# Mutations in a nanobody designed against a putative MmcQ/YjbR family DNA-binding protein

The target is a putative DNA-binding protein of the MmcQ/YjbR family from Rhodobacterales.

Target sequence: MARPPFRQPDQPVAIDQRKESPHSPFMSRDRVNQICATFPGAEVSDPWGGGHDAWKVCGKMFASMGSVTPGVSVKTDSIETAQMLIDAGVGTKAKYFHRSWINIPLDGDEEELRHRLTVSYDIVRSGLTKKLQNSLPPRGE

Starting nanobody (VHH), numbered sequentially along the chain: QVQLQESGGGLVQAGGSLRLSCAASGSTISGKISGWYRQAPGKQREFVAISFGRRTRYAGSVKGRFTISRDNAKNTVYLQMNSLEPEDTAVYYCNVLVGLKSYWGQGTQVTVSA

Predicted structure:
Amino acid sequence: MARPPFRQPDQPVAIDQRKESPHSPFMSRDRVNQICATFPGAEVSDPWGGGHDAWKVCGKMFASMGSVTPGVSVKTDSIETAQMLIDAGVGTKAKYFHRSWINIPLDGDEEELRHRLTVSYDIVRSGLTKKLQNSLPPRGE
Amino acid sequence: QVQLQESGGGLVQAGGSLRLSCAASGSTISGKISGWYRQAPGKQREFVAISFGRRTRYAGSVKGRFTISRDNAKNTVYLQMNSLEPEDTAVYYCNVLVGLKSYWGQGTQVTVSA
Repeated sequence: MARPPFRQPDQPVAIDQRKESPHSPFMSRDRVNQICATFPGAEVSDPWGGGHDAWKVCGKMFASMGSVTPGVSVKTDSIETAQMLIDAGVGTKAKYFHRSWINIPLDGDEEELRHRLTVSYDIVRSGLTKKLQNSLPPRGE
Repeated sequence: QVQLQESGGGLVQAGGSLRLSCAASGSTISGKISGWYRQAPGKQREFVAISFGRRTRYAGSVKGRFTISRDNAKNTVYLQMNSLEPEDTAVYYCNVLVGLKSYWGQGTQVTVSA
């Protein structure tokens, strides 16, 4: 209950006005989920109870955030592309995923992250059967 | 349709220099990740150099000798190769990431004689 002896102008104390570290996964996780939720047919699950967000389209995963390794794991079109992105510093090797996946930090460049989520979704969608692809609206309305 | 055309390879004596060029069409390379990889006979393709925004990175074996650059007006990526050694002998490939895909050139042979 104790208030400090001096207060800034009377306004509610914001929970994160103390500026959490810019590389905290919790500061950016909601943004990833908001972006993924905009993709047609995207559904999220937490298969390990409270620590994971696994995003899928028609049952095929295109993005994953876990509780231990910070970042979001996304698919690229090839092992060579994944390695080039790692070489460029966009991401790191995605633990427990095929070598064509990379893990991208959540506190990095938001435009690159949005792009990589979009690319991963499009790759996974393009691998669905034509029937499944046709059952989904186009991305972007 | 993105297409990449490499040039500038050839035969050079050890200690010499070559400049490789990779001309892109069908997309601008400004703002794209672009790089150079190489493959020596009997070996896997290996990373040489990459450019992303204002950043560059190099394989340890070429650092200080090779320089990646680009000319956005010519839509071209370059690899300046100085102090060449016989171990640099390989086919050199240009690579650019555009949207969903990485695109590769057909490669240009660099042969460094002792």

All structures and effects on binding described here are computed predictions, not laboratory measurements.

## Round 1: S34M and G99L

In our computational screen, S34M with G99L is predicted to weaken binding. In the starting design, S34 in CDR1 grazes target M84, and G99 in CDR3 grazes target V119. The variant cannot be placed reliably on the target, so its contacts offer no explanation, and both mutations are dropped.

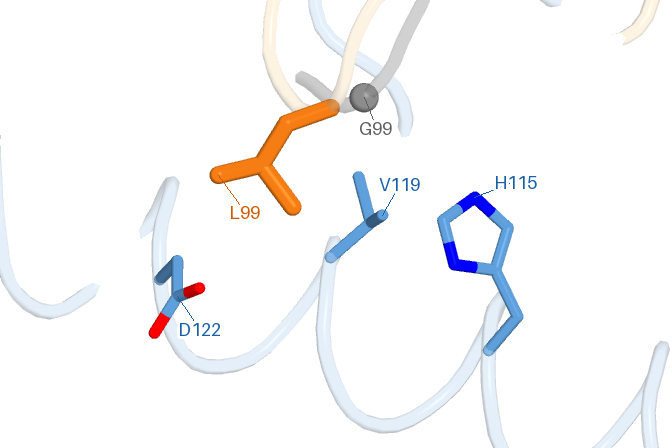
G99L near target H115, V119 and D122, with the old side chain gray, the new one orange and target residues blue. In every panel, a dashed line is a polar contact in that particular model; some don't hold up in repeat predictions, and the text doesn't count them.

## Round 2: R57P and S102N

The R57P/S102N variant shows reduced predicted binding. Binder R57 in CDR2 originally brushes target residues I86 to G89, while S102 in CDR3 brushes target D77 and T81. No dependable complex emerges after the change. Proline may strain the backbone, but the two effects cannot be separated, and the starting design stands.

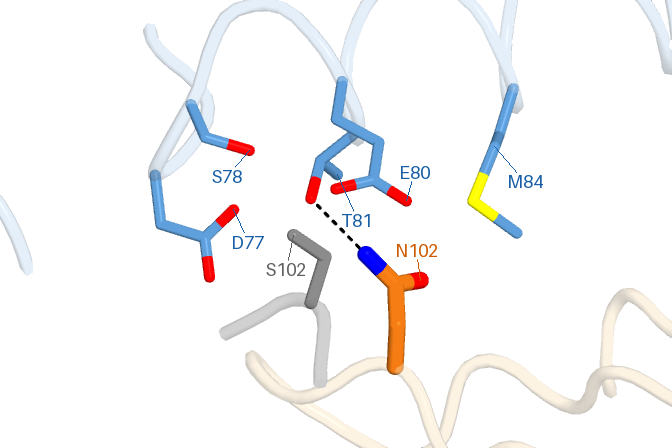
S102N with target D77, S78, E80, T81 and M84.

## Round 3: I33V

Swap in I33V and the nanobody is predicted to end up a weaker binder. I33 in CDR1 rests against target M84 and A88. Valine is just one carbon smaller, yet the binding mode becomes uncertain, leaving the loss unexplained. Isoleucine stays.

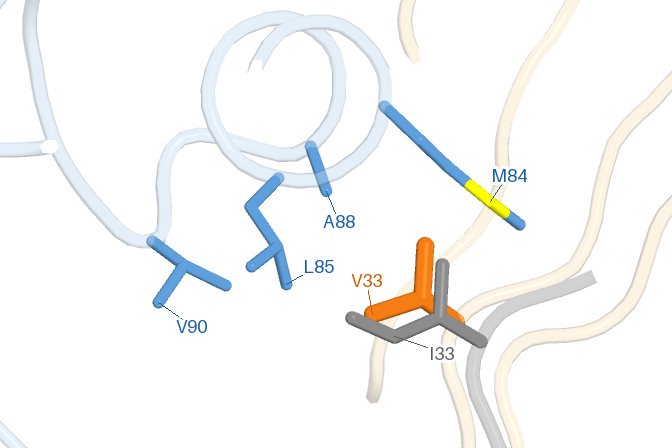
I33V with target M84, L85, A88 and V90.

## Round 4: L100I

When introduced into the starting design, L100I greatly improves predicted binding. L100 in CDR3 lies against target V119 and I123. Isoleucine keeps both hydrophobic contacts and also reaches target D77, while binder R57 settles against target A88. Branching closer to the backbone may fit this surface better without sacrificing hydrophobicity. The variant becomes the best design so far.

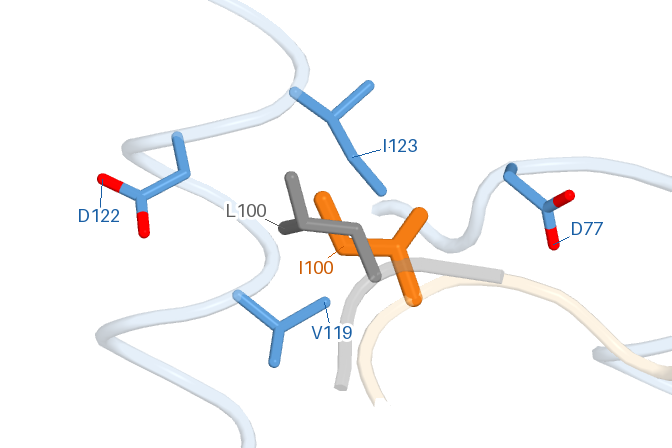
L100I with target D77, V119, D122 and I123.

## Round 5: L97I

L97I is predicted to weaken binding sharply relative to the best design so far. L97 in CDR3 covers target M84 and L85, whereas isoleucine meets E80, T81 and M84. The nanobody shifts, and despite new contacts from its F47 and R57 to target A88, its I33 leaves A88 and its I50 and R57 lose contacts with target D87. Leucine's shape seems important for engaging M84 and L85 together, and it is retained.

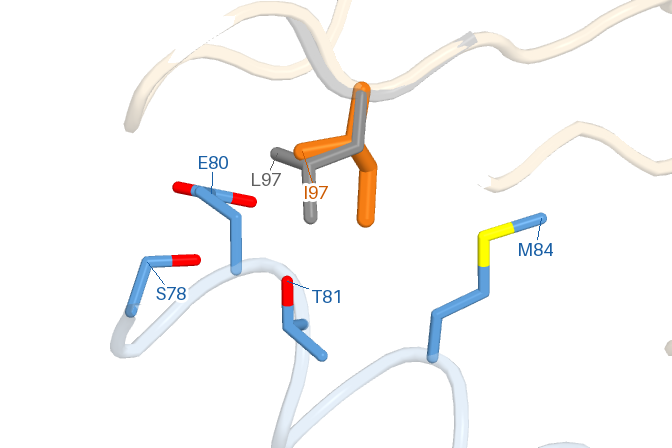
L97I with target S78, E80, T81 and M84, the previous binder superimposed on the new pose.

## Round 6: S102F

The S102F variant shows greatly reduced binding in the prediction. Binder S102 now hydrogen bonds to target T81, and phenylalanine trades that bond for packing against T81 and M84. Binder W104 also reaches M84, but I33 and I50 lose it, and I50 loses target D87 too. The bulky ring plausibly disturbs the central packing, and the mutation is discarded.

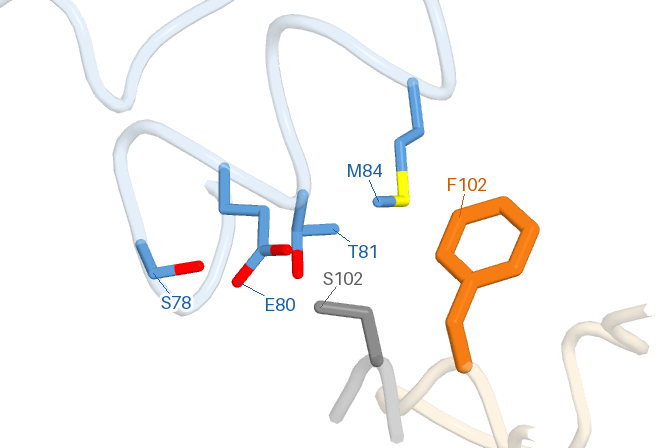
S102F with target S78, E80, T81 and M84.

## Round 7: F52Y and S102A

Swap in F52Y and S102A and the nanobody is expected to bind more strongly. In the best design so far, F52 in CDR2 only skims target A88. Tyrosine lies against target V90 and E112 and hydrogen bonds to E112, a natural partner for its hydroxyl. Binder A102 gives up serine's bond to target T81 and lightly touches E80, T81 and M84. The contacts point toward tyrosine, but neither mutation is tested alone. Both are carried forward.

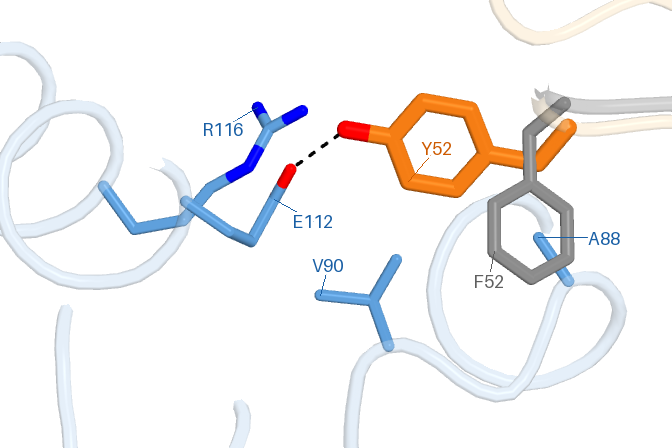
F52Y with target A88, V90, E112 and R116.

## Round 8: I33A

When introduced into this binder, I33A has little effect on predicted binding. Isoleucine's packing against target M84 and A88 dwindles to a faint contact with M84. Meanwhile, binder Y52 picks up target A88, and binder R55 hydrogen bonds to the backbone of target G89. These gains may compensate, although they do not explain why valine fares worse than alanine. I33 is kept.

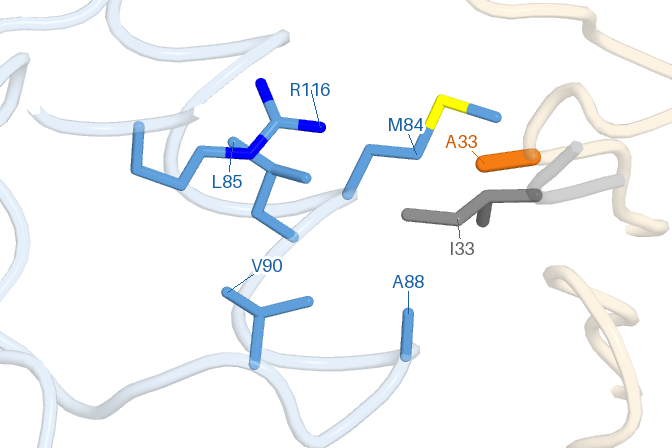
I33A with target M84, L85, A88, V90 and R116.

## Round 9: Y52N and N95W

In our screen, Y52N with N95W is predicted to weaken binding severely. Beforehand, binder Y52 engages target V90 and E112, and N95 in CDR3 sits against target M84. The variant has no reliable placement. Asparagine may be too short at position 52, or tryptophan too large at 95, but both ideas are conjecture. Neither mutation is adopted.

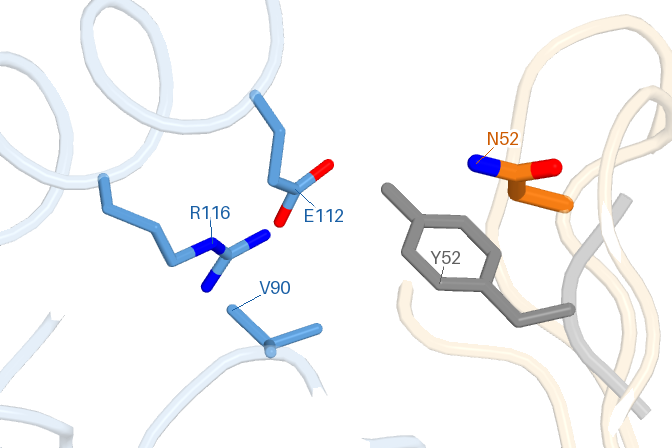
Y52N with target V90, E112 and R116.

## Round 10: T56E

The T56E variant shows essentially unchanged predicted binding. Neither threonine nor glutamate at this CDR2 position makes a persistent contact with the target, which probably explains why the added charge is tolerated. T56 remains.

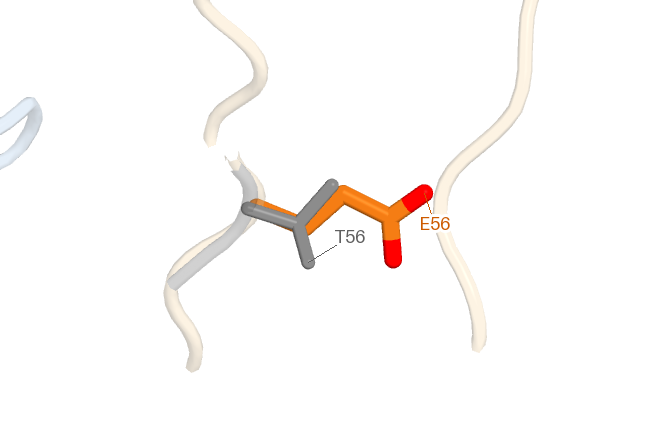
T56E, with no target residue close enough to be drawn.

## Round 11: S34A and A102V

Swap in S34A and A102V and the nanobody ends up a stronger predicted binder. Binder residue 34 only grazes target M84, before and after. At binder position 102, valine turns light contacts with target E80, T81 and M84 into close packing. Nearby, the backbone of binder I100 gains a hydrogen bond to target T81, and binder K101 forms a salt bridge with target D77. Valine may fill a space that phenylalanine overfills, although a contribution from S34A cannot be excluded. Both join the best design so far.

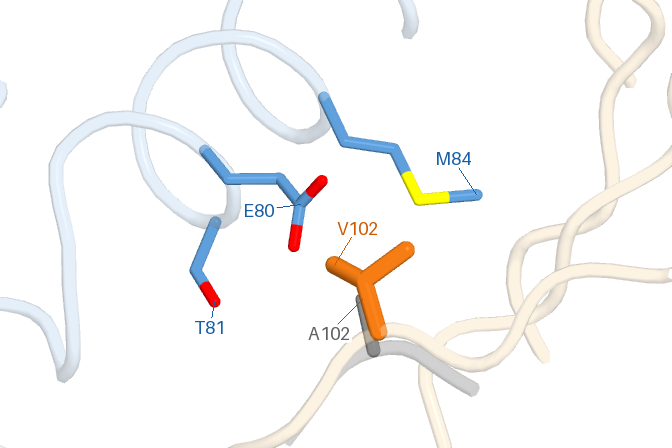
A102V with target E80, T81 and M84.

## Round 12: I33W

When introduced into this binder, I33W impairs modelled binding. Tryptophan keeps the contact with target A88 but exchanges M84 for V90. Binder Y52 loses both V90 and its hydrogen bond to target E112, and binder I50 loses target D87. The large ring appears to compete with the tyrosine for space, and it is not kept.

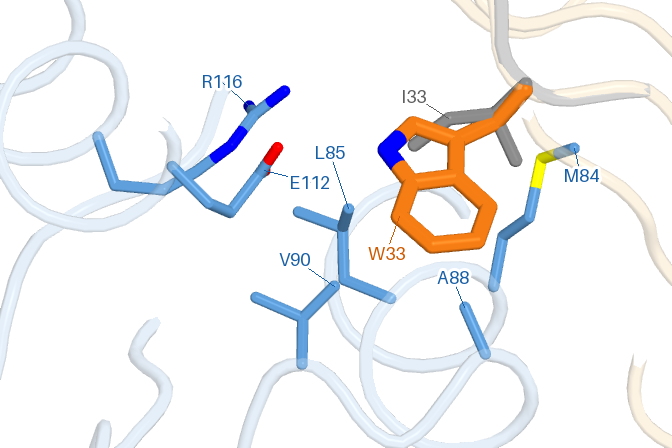
I33W with target M84, L85, A88, V90, E112 and R116, the previous binder superimposed on the new pose.

## Round 13: Y52V and R57K

Together, Y52V and R57K are predicted to weaken binding. Valine contacts only target A88, forfeiting tyrosine's interactions with V90 and E112. Lysine reproduces arginine's hydrogen bond to the target D87 backbone and its packing against A88 and G89. The salt bridge from binder K101 to target D77 also disappears. Losing tyrosine seems the likelier cause, though it is not isolated, and both mutations are dropped.

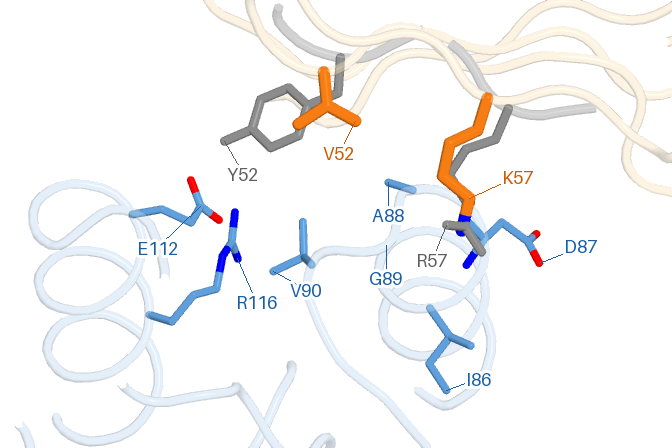
R57K and Y52V with target I86, D87, A88, G89, V90, E112 and R116.

## Round 14: I33L and L97Y

The I33L/L97Y variant shows far lower predicted binding. Binder L33 keeps target M84 and A88 and adds L85. Binder Y97 retains L85, touches target T81 and hydrogen bonds to target R116, but leaves M84. The polar links from binder I100 to target T81 and from binder K101 to target D77 both break. A larger residue at 97 may unsettle CDR3, although I33L could share the blame. Neither is retained.

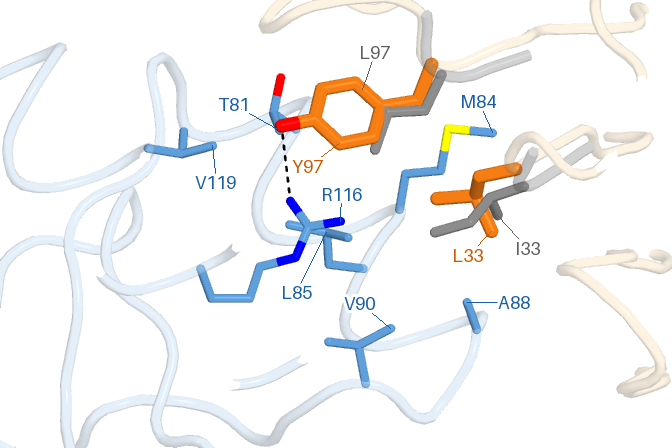
L97Y and I33L with target T81, M84, L85, A88, V90, R116 and V119.

## Round 15: G35S and L97Q

Swap in G35S and L97Q and the nanobody is predicted to be a much weaker binder. Residue 35 in CDR1 makes only marginal contact with target M84 either way. Binder Q97 abandons target M84 and L85 to hydrogen bond with D77 and T81. The nanobody moves, gaining salt bridges from its R54 and R55 to target E111 and D109, respectively, while its I33 loses target M84 and A88 and its I50 loses M84. The new polar contacts apparently cannot replace the hydrophobic ones, and the pair is discarded.

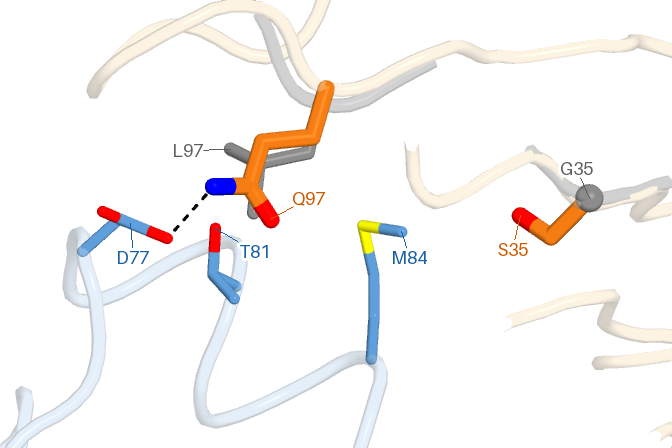
L97Q and G35S with target D77, T81 and M84, the previous binder superimposed on the new pose.

## The design with S34A, F52Y, L100I and S102V

The best design overall comes from round 11. It has a confidently modelled interface and is predicted to bind far better than the starting nanobody.

Final sequence: QVQLQESGGGLVQAGGSLRLSCAASGSTISGKIAGWYRQAPGKQREFVAISYGRRTRYAGSVKGRFTISRDNAKNTVYLQMNSLEPEDTAVYYCNVLVGIKVYWGQGTQVTVSA

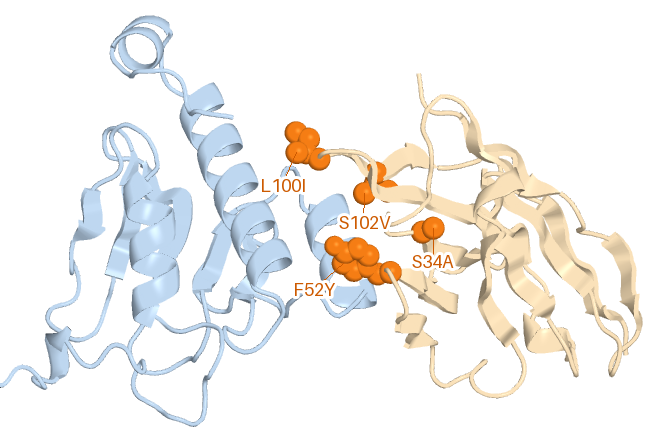
The whole final complex, with the target pale blue, the binder pale orange and side chains that differ from the start as orange spheres.

## What the predictions favor

The predictions favor closely fitted aliphatic side chains against the target helix bearing M84, L85 and A88. Binder I33, I50 and L97 supply them, with N95 also against M84. Leucine at 97 looks especially important, since every variant replacing it fares far worse. Position 33 follows no simple size rule, but nothing tried beats isoleucine.

Around this core, the favored binder has isoleucine at 100, a compact nonpolar residue such as valine at 102 (introduced alongside A34), and tyrosine at 52 to reach target V90 and hydrogen bond to E112. Polar contacts complete the interface: binder Y37 and R57 with target D87, K101 with target D77, and W104 with target E80.

The predictions argue against bulky aromatics at binder positions 33 and 102, probably against short side chains at 52, and against gaining hydrogen bonds or salt bridges at the expense of packing around target M84.